# Nanobody substitutions against a HicB-like antitoxin from Photorhabdus

The surface covered by the starting nanobody runs from a short loop and its adjoining strand onto a helix that carries both acidic and nonpolar side chains. It belongs to a Photorhabdus protein with a HicB-like antitoxin domain. All structures and binding outcomes described here come from computation, not from experiment.

Target sequence: MLYPVAIDKDHSSFGVRVPDILGCFSGGDSFTDAIENVREEIEAHIELLIDDNESVPEATSVENHLADPEYIGAIWALVDVDITRFFPK

Starting nanobody: QVQLQESGGGLVQAGGSLRLSCAVSGIRRRLTTAYWYRQAPGKQRELVAIISRRGFTFYADSAKGRFTISRDNTKNTVYLQMDNLKPEDTAVYYCNAIVGLDEYWGQGTQVTVSS

This is the structural model for those sequences.
């Protein structure tokens, strides 16, 4: 599933927000680290949701967030998370 | 039950400093992400800062270089250090915290910056 993430640079670090997942925030000291860290954070949140018998949040499109004043100036990326591995086969 | 208690607001002269605190009590799970928001009279509430579970931070443009968010996980407390305060920083400041998967809000603390 491709989750849109909003990346904000602050001098020497990057913050990453995930609009579709409440409380999912991460970051890093480089763009690459920030992307890897947010992927791990999304996976951790999904694992908690499944453990609590809750549904995995659907990913929205980036276009849904472009006009939101809260995300002005953010760099957008899509983070691919394989949600199938959290379910028993 | 989970409760958020903000403190540290008040009246300060322009150029001054304040340290806001948000003490989170009644929790059985870790405080994951915490936020500071503010709302000035007649304006929409705006994001000021975010701190992640692992300590990564984000600041709104209005806060960059002047405000610092931090946390003390042993006290389950989130801080906002506000330096070089301006009259435009006058607002009610709200703590917003995620505990496990649940969202909680404080009642807010007033910050008033006089010229």
């Amino acid at each position: 599933m491709l989750y849109p993430v909003a990346i904000d640079k602050d001098h020497s670090s990057f913050g990453v927000r995930v609009p579709d997942i409440l409380g999912c925030f991460s970051g890093g000291d480089s763009f690459t680290d920030a992307i890897e860290n947010v992927r791990e954070e999304i996976e951790a949140h999904i694992e908690l949701l499944i453990d609590d018998n809750e549904s995995v949040p659907e990913a929205t499109s980036v276009e849904n967030h472009l006009a939101d004043p809260e995300y002005i100036g953010a760099i957008w990326a899509l983070v691919d998370v394989d949600i199938t591995r959290f379910f028993p086969k | 039950q989970v409760q958020l208690q903000e403190s540290g607001g008040g009246l300060v002269q322009a150029g001054g400093s304040l340290r806001l605190s948000c003490a989170v009590s009644g929790i059985r799970r870790r405080l994951t992400t915490a936020y500071w928001y503010r709302q000035a009279p007649g304006k929409q509430r705006e994001l000021v800062a975010i701190i992640s579970r692992r300590g990564f931070t984000f600041y709104a443009d209005s806060a960059k270089g002047r405000f610092t968010i931090s946390r003390d996980n042993t006290k389950n407390t989130v801080y906002l250090q506000m330096d070089n305060l301006k009259p435009e920083d006058t607002a009610v400041y709200y703590c917003n915290a995620i505990v496990g998967l649940d969202e909680y809000w404080g009642q807010g603390t007033q910050v008033t910056v006089s010229s």

Residues are numbered sequentially along each chain, without an antibody numbering scheme. Substitutions always refer to the binder, and each design is built on, and compared with, the current lead.

In the starting model, the binder's CDR2 residues Ile50, Ser52 and Phe58 gather around target Phe25. Binder Thr33 and Ile98 meet the loop at target Gly23, while binder Arg29 and Arg53 form salt bridges with target Asp52 and Glu41, respectively.

## The strand and the length of the helix

The first design, p.Ile51Phe/p.Phe56His in CDR2, has a strongly negative predicted effect. In the lead, binder Ile51 has no stable target contact, and Phe56 lies against the target strand from Ser26 to Gly28. The variant cannot be placed reliably, so there are no new contacts to explain the result. The starting design remains the lead.

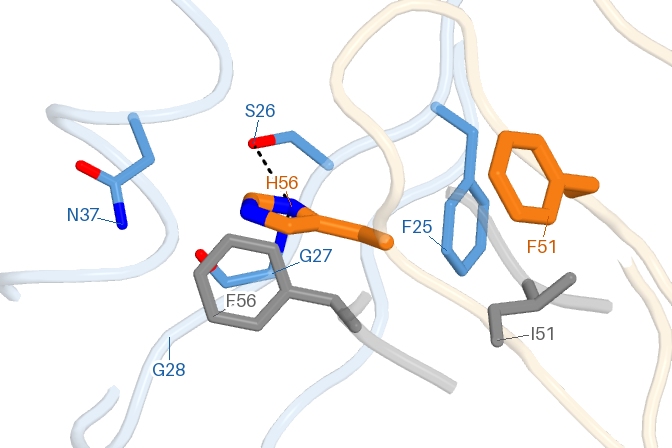
The p.Ile51Phe/p.Phe56His substitutions near target Phe25 to Gly28 and Asn37, with old side chains in gray, new ones in orange and target residues in blue. Here and below, any dashes link polar atoms that lie close in one sampled model; only those that persist from model to model count as bonds in the text.

With p.Arg54Leu/p.Leu101His, in CDR2 and CDR3, predicted binding is much stronger. Binder Arg54 hydrogen-bonds to the backbone of target Asn37, whereas Leu54 rests on target Glu40, Glu41 and Ala44 and bonds to Glu41 through its own backbone. Binder His101 keeps the contact with target Leu49, adds Glu54 and Pro57, and hydrogen-bonds to the backbone and side chain of Ser55.

Leucine plausibly suits the nonpolar stems of the glutamates, and histidine offers both a flat ring and polar atoms. The pose also shifts, bringing CDR1 onto target His45 and Leu48 and costing the original salt bridges, so neither substitution can take sole credit. This design becomes the current lead.

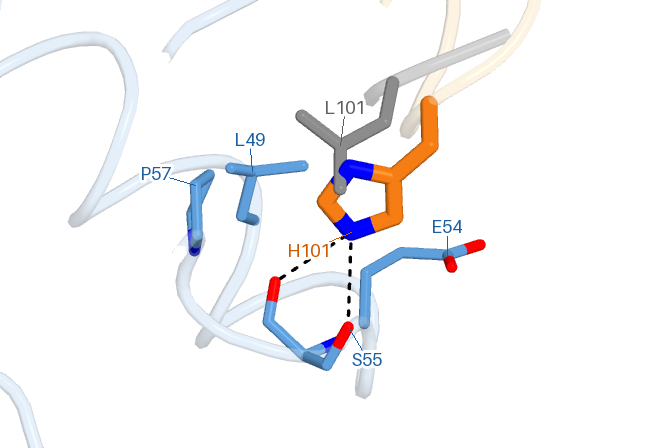
The p.Leu101His substitution beside target Leu49, Glu54, Ser55 and Pro57, with the old binder laid onto the new pose.

Predicted affinity decreases sharply for p.Leu54Ala/p.His101Asn, at the same positions. Binder Ala54 only grazes target Glu41. Asn101 still touches target Leu49 and hydrogen-bonds to Glu54 and the Ser55 backbone, but no longer reaches Pro57. Both side chains are smaller, and the lost packing probably outweighs the return of the salt bridge from binder Arg53 to target Glu41.

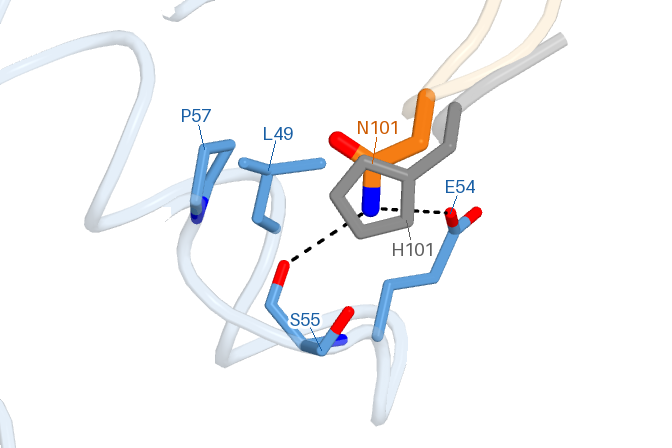
The p.His101Asn substitution with target Leu49, Glu54, Ser55 and Pro57.

The design p.Arg28Lys/p.Arg53Tyr, in CDR1 and CDR2, leaves predicted binding essentially unchanged. Binder Lys28 gives up a marginal contact with target Asp52, and Tyr53 covers target Ala44 and Leu48 just as Arg53 does. In this pose, position 53 seems to contribute packing more than charge. The current lead is kept.

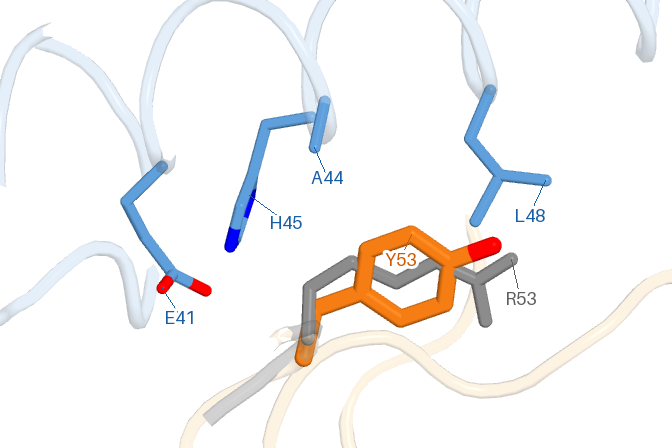
The p.Arg53Tyr substitution facing target Glu41, Ala44, His45 and Leu48.

## Target Phe25 and the edges of the site

For p.Ile50Val/p.Ser52Arg in CDR2, predicted binding is much weaker. Binder Val50 preserves the contact with target Phe25. Ser52 sits against that ring and hydrogen-bonds to target Glu41, while Arg52 forms a salt bridge with Glu41 and bonds to the Phe25 backbone. The pose moves, however, and CDR1 loses its contacts with target Leu48. A long side chain may not fit here without displacing the binder, even when its charge is complementary.

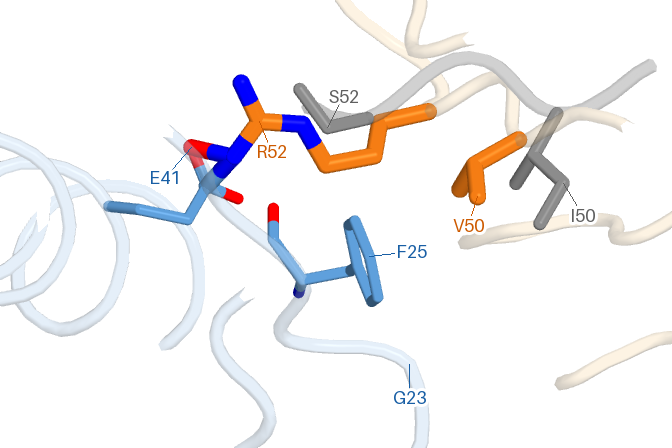
The p.Ile50Val/p.Ser52Arg substitutions around target Gly23, Phe25 and Glu41.

The predicted effect of p.Arg28Lys/p.His101Ile, in CDR1 and CDR3, is negative. Binder Lys28 again has no lasting contact. Ile101 merely brushes target Leu22, Leu49 and Glu54, without histidine's hydrogen bonds to Ser55 or its contact with Pro57. Since Lys28 also appears in the preceding neutral design, the loss of histidine is the likelier cause.

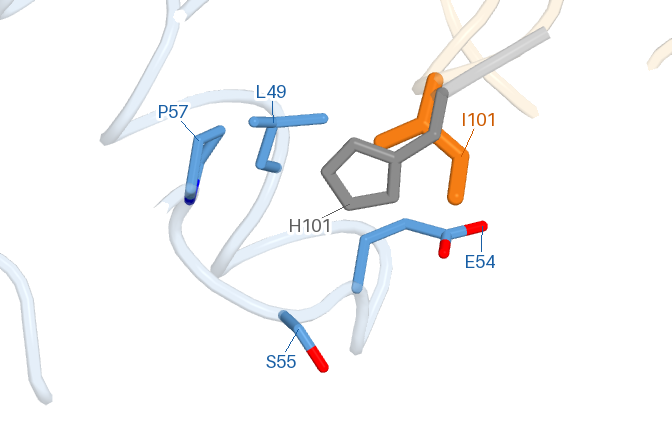
The p.His101Ile substitution near target Leu49, Glu54, Ser55 and Pro57.

Predicted affinity increases with p.Arg30Trp/p.Phe56Tyr, in CDR1 and CDR2. Binder Arg30 touches target Leu48 and bonds to Asp52 through its backbone, whereas the broad ring of Trp30 spreads over Leu48, Leu49 and Asp52. Phe56 lies along target Phe25 to Gly27, but Tyr56 spans strand and helix, contacting Ser26, Asn37 and Glu41 and hydrogen-bonding to Asn37 and Glu40.

The added hydroxyl appears well suited to that polar edge, although the design does not separate the two substitutions. Binder Arg29 also regains its salt bridge with target Asp52. Both substitutions are carried forward in the new lead.

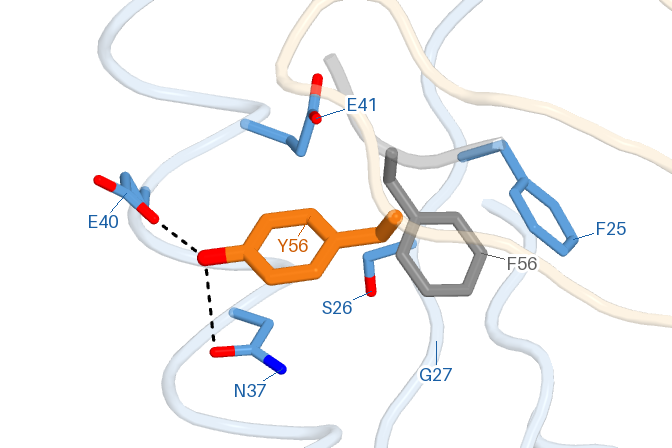
The p.Phe56Tyr substitution among target Phe25, Ser26, Gly27, Asn37, Glu40 and Glu41.

The CDR2 pair p.Phe58Leu/p.Tyr59Trp makes predicted binding far weaker. Binder Phe58 covers target Asp10, Phe14, Gly15 and Phe25, of which Leu58 retains only Phe25. Trp59 loses tyrosine's faint contact with target Asp10. Reduced coverage at position 58 may contribute, as may the withdrawal of binder Trp30 from target Leu48 and Leu49.

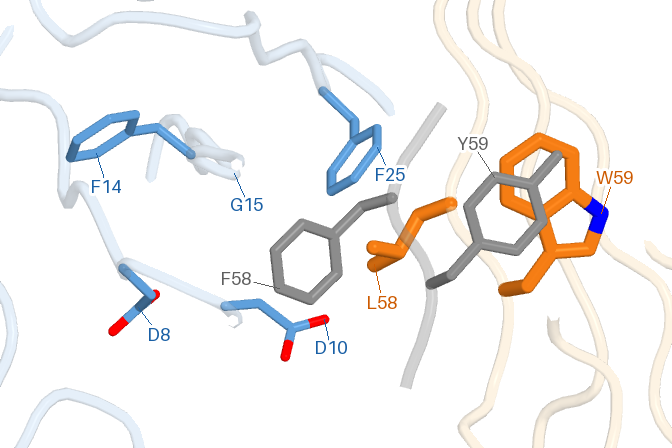
The p.Phe58Leu/p.Tyr59Trp substitutions with target Asp8, Asp10, Phe14, Gly15 and Phe25.

Another CDR2 design, p.Ser52Arg/p.Arg53Thr, has a large negative predicted effect. Binder Arg52 crowds against target Phe25, Ser26 and Glu41 and bonds to the Phe25 backbone, replacing serine's hydrogen bond to Glu41. The short Thr53 touches target Ala44 and bonds to Glu41 through its backbone, but misses Leu48, which Arg53 reaches. As with the earlier Arg52 design, the pose shifts, again suggesting limited room at position 52.

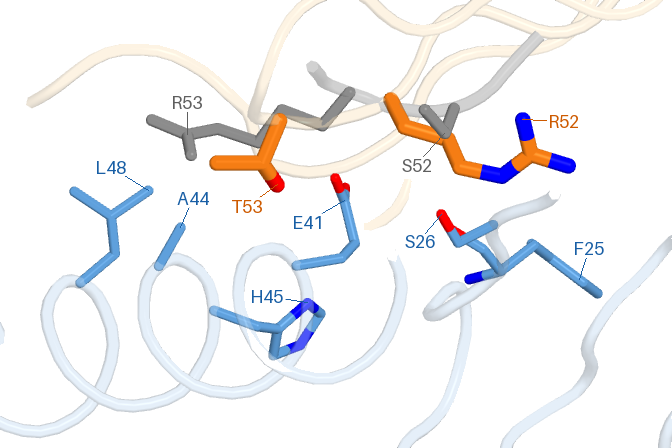
The p.Ser52Arg/p.Arg53Thr substitutions near target Phe25, Ser26, Glu41, Ala44, His45 and Leu48.

## Target Glu41 and the Gly23 loop

With p.Leu54Pro/p.Ile98Leu, in CDR2 and CDR3, predicted affinity decreases greatly. In the lead, binder Leu54 rests on the target helix and Ile98 on target Leu22 and Gly23. No dependable complex emerges for the variant. Proline lacks a backbone NH and could disrupt the hydrogen bond to target Glu41, but this is an inference from chemistry alone.

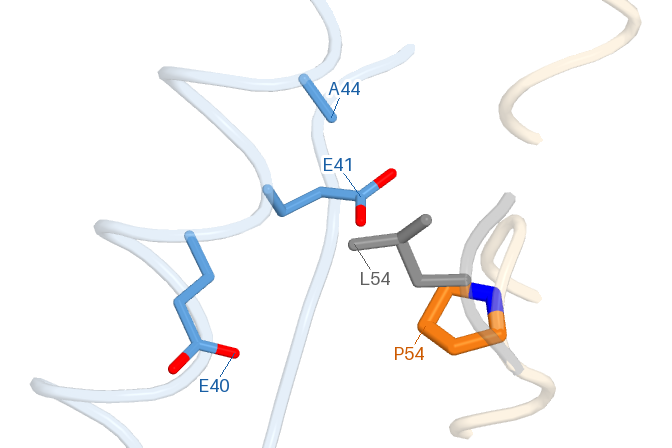
The p.Leu54Pro substitution beside target Glu40, Glu41 and Ala44.

Predicted binding is also much weaker for p.Ser52Phe/p.Leu54Lys in CDR2. Its placement is uncertain, so contacts cannot identify the cause. It puts a bulky ring where binder Ser52 fits between target Phe25 and Glu41, and a charge where Leu54 provides nonpolar packing. The nearby target glutamates do not appear to make lysine a sufficient replacement.

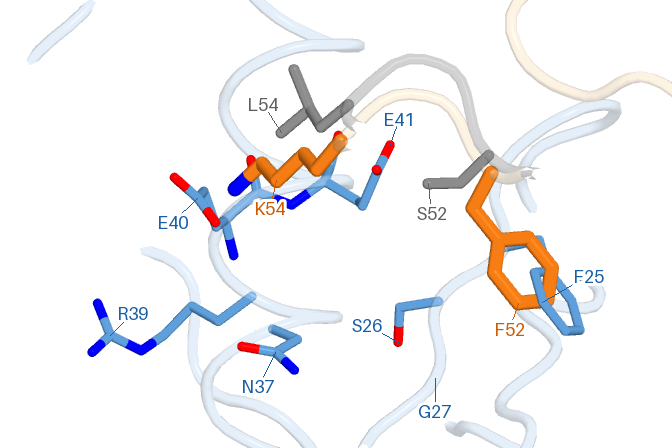
The p.Ser52Phe/p.Leu54Lys variant laid onto the earlier design's pose, near target Phe25, Asn37, Arg39, Glu40 and Glu41.

The design p.Thr33Phe/p.His101Asp, in CDR1 and CDR3, lowers predicted affinity substantially. Binder Phe33 contacts target Gly23, Cys24 and His45, but loses threonine's hydrogen bond to the Gly23 backbone and its contact with Phe25. His101 bonds to target Glu54 in the current lead, whereas Asp101 only skims Leu22 and Glu54. The missing hydrogen bonds and repulsion between acidic side chains could both contribute.

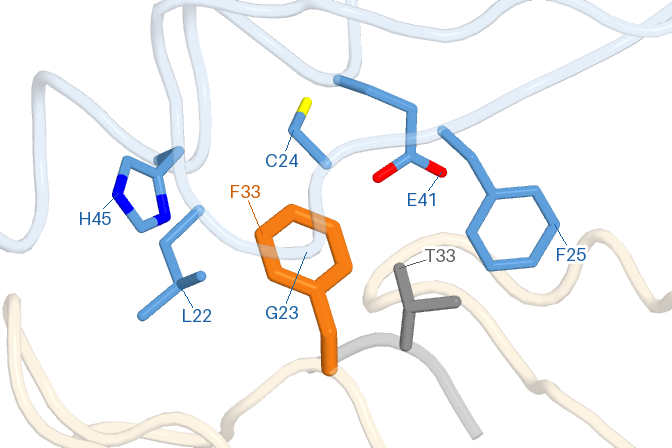
The p.Thr33Phe substitution with target Leu22 to Phe25, Glu41 and His45.

For p.Ser52Met/p.Gly55Tyr in CDR2, the predicted effect is strongly negative. Binder Met52 contacts target Cys24, Phe25 and Glu41 without serine's hydrogen bond. Tyr55 replaces a glycine that scarcely meets the target, and it bonds to target Glu40 and, through its backbone, Glu41. These local gains come with a changed pose in which binder Trp30 leaves target Leu48, Leu49 and Asp52. The added bulk probably disturbs the wider fit.

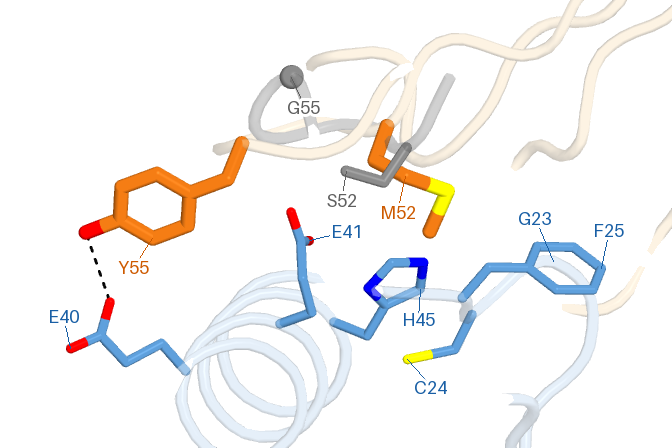
The p.Ser52Met/p.Gly55Tyr substitutions around target Gly23 to Phe25, Glu40, Glu41 and His45.

Predicted affinity stays about level with p.Tyr59His/p.Ile98Tyr, in CDR2 and CDR3. Binder His59 remains at the fringe near target Asp10, and Tyr98 covers target Leu22 and Gly23 as isoleucine does. The larger ring seems to be accommodated without finding additional partners. Neither substitution is retained.

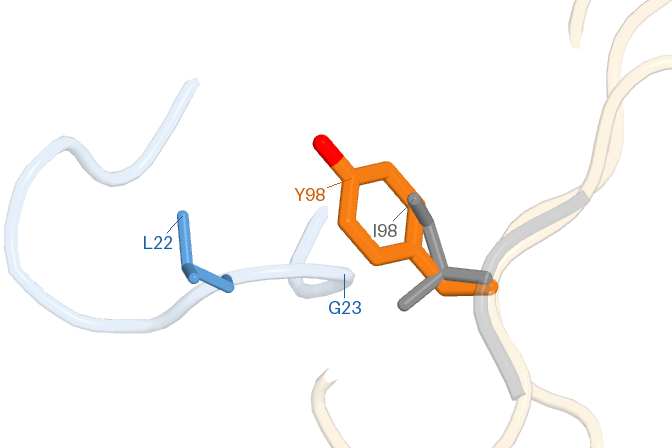
The p.Ile98Tyr substitution over target Leu22 and Gly23.

The CDR2 design p.Leu54Gly/p.Tyr56Asn gives far weaker predicted binding. It removes the binder leucine that lies on target Glu40, Glu41 and Ala44, along with the aromatic ring spanning target Ser26 and Asn37. The model finds no convincing arrangement, so lost packing is a plausible but unconfirmed explanation.

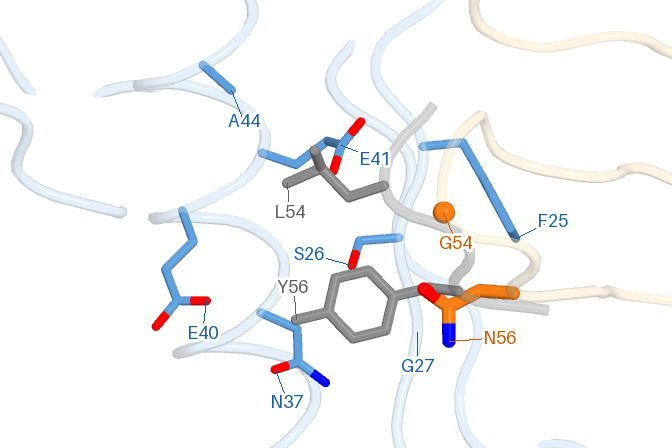
The p.Leu54Gly/p.Tyr56Asn substitutions near target Phe25 to Gly27, Asn37, Glu40, Glu41 and Ala44.

## The His45 face of the helix and the neighbouring strand

With p.Thr32Arg/p.Arg53Leu, in CDR1 and CDR2, predicted binding is stronger. Binder Thr32 touches only target Gly23, whereas Arg32 lies along His45 and Leu49 and hydrogen-bonds to His45 and the Leu22 backbone. Leu53 extends arginine's contact with target Leu48 to include Ala44 and His45.

Arginine's reach appears to link the target's loop and helix, while leucine matches a largely nonpolar patch; their individual shares are unresolved. The pose shifts, and binder Arg29 loses its salt bridges to target Asp52 and Glu54, while Arg28 gains a hydrogen bond to the target Asp51 backbone. This design becomes the current lead.

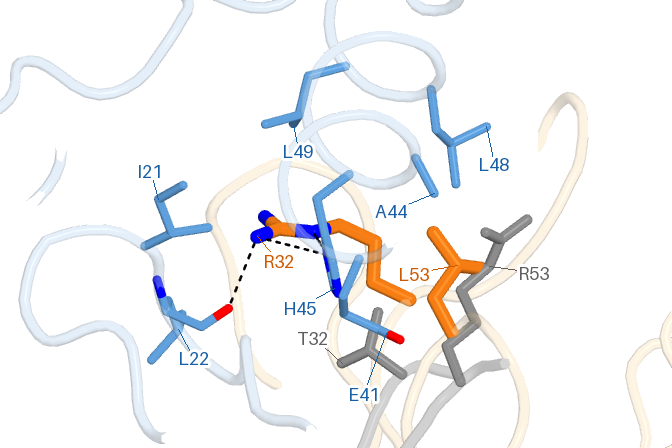
The p.Thr32Arg/p.Arg53Leu substitutions with target Ile21, Leu22, Glu41, Ala44, His45, Leu48 and Leu49.

Predicted affinity decreases for p.Ile51Leu/p.Tyr56Asn in CDR2. Either side chain at binder position 51 makes only slight contact with target Phe25. Asn56 touches target Phe25 and Ser26 and bonds to Glu41, but gives up tyrosine's packing and hydrogen bond at Asn37. Shorter reach at position 56 is the more evident explanation, though an internal effect of Leu51 remains possible.

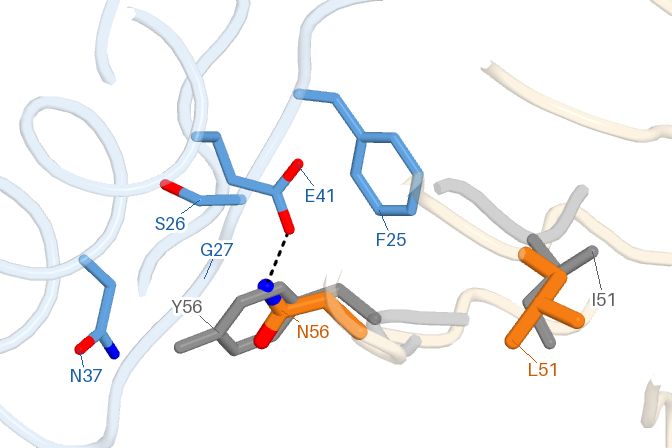
The p.Ile51Leu/p.Tyr56Asn substitutions beside target Phe25 to Gly27, Asn37 and Glu41.

The predicted effect of p.Arg32Lys/p.Ile50Phe, in CDR1 and CDR2, is negative. Binder Lys32 keeps the interactions with target His45 but loses Leu49 and the hydrogen bond to the Leu22 backbone. This suggests that arginine's branched head supplies something that positive charge alone does not. Phe50 still meets target Phe25, but binder Ser52 no longer does, so the larger ring may share responsibility.

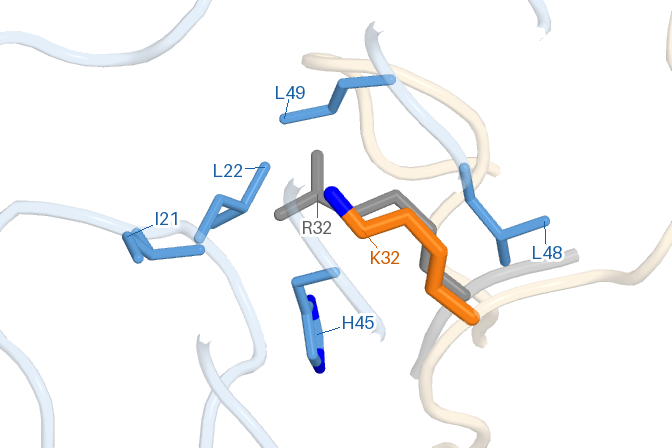
The p.Arg32Lys substitution near target Ile21, Leu22, His45, Leu48 and Leu49.

For p.Ile51Trp/p.Ser52Trp in CDR2, predicted binding is much weaker. Large rings replace binder Ile51, which hardly contacts the target, and Ser52, which fits against target Phe25 and Glu41. The variant has no reliable modelled position. Crowding would be consistent with the other enlargements at position 52, but no contacts are available to confirm it.

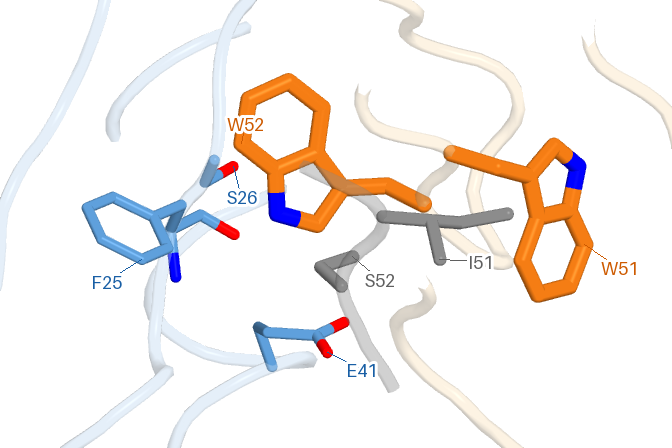
The p.Ile51Trp/p.Ser52Trp substitutions with target Phe25, Ser26 and Glu41.

## What the predictions favor at this surface

The best design overall carries p.Arg30Trp/p.Thr32Arg/p.Arg53Leu/p.Arg54Leu/p.Phe56Tyr/p.Leu101His. Its predicted binding is much stronger than that of the starting nanobody, and its interface is modelled with confidence.

Final nanobody: QVQLQESGGGLVQAGGSLRLSCAVSGIRRWLRTAYWYRQAPGKQRELVAIISLLGYTFYADSAKGRFTISRDNTKNTVYLQMDNLKPEDTAVYYCNAIVGHDEYWGQGTQVTVSS

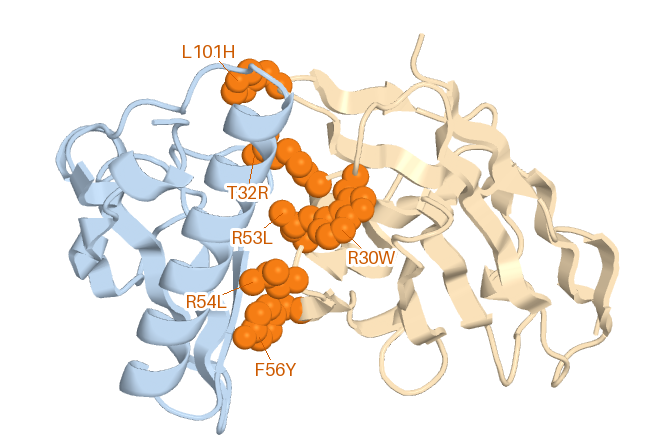
The whole final complex, with the target in pale blue, the binder in pale orange and the side chains that differ from the start as orange spheres.

The predictions favor nonpolar packing along the target helix, despite its acidic residues. Leucines at binder positions 53 and 54 cover it from target Glu40 to Leu48. Around them, the favored side chains combine packing with hydrogen bonding: binder Arg32 between target Leu22 and His45, Tyr56 at target Ser26 and Asn37, and His101 at target Leu49 and Glu54 to Pro57.

Near target Gly23 and Phe25, the models favor small hydroxyl residues at binder positions 33 and 52, supported by hydrophobic Ile50 and Ile98, the latter replaceable by tyrosine. Binder Arg28 and Arg29 engage target Asp51 at the rim. Trp30 is retained but is not among the final interface contacts, so its role is uncertain.

The predictions argue against enlarging binder Ser52, shortening Leu54 or Tyr56, replacing His101 with an aliphatic, smaller polar or acidic residue, and adding a salt bridge at the expense of the overall fit. Because every design changes a pair of residues, these preferences are best supported where they recur, at binder positions 52, 54, 56 and 101.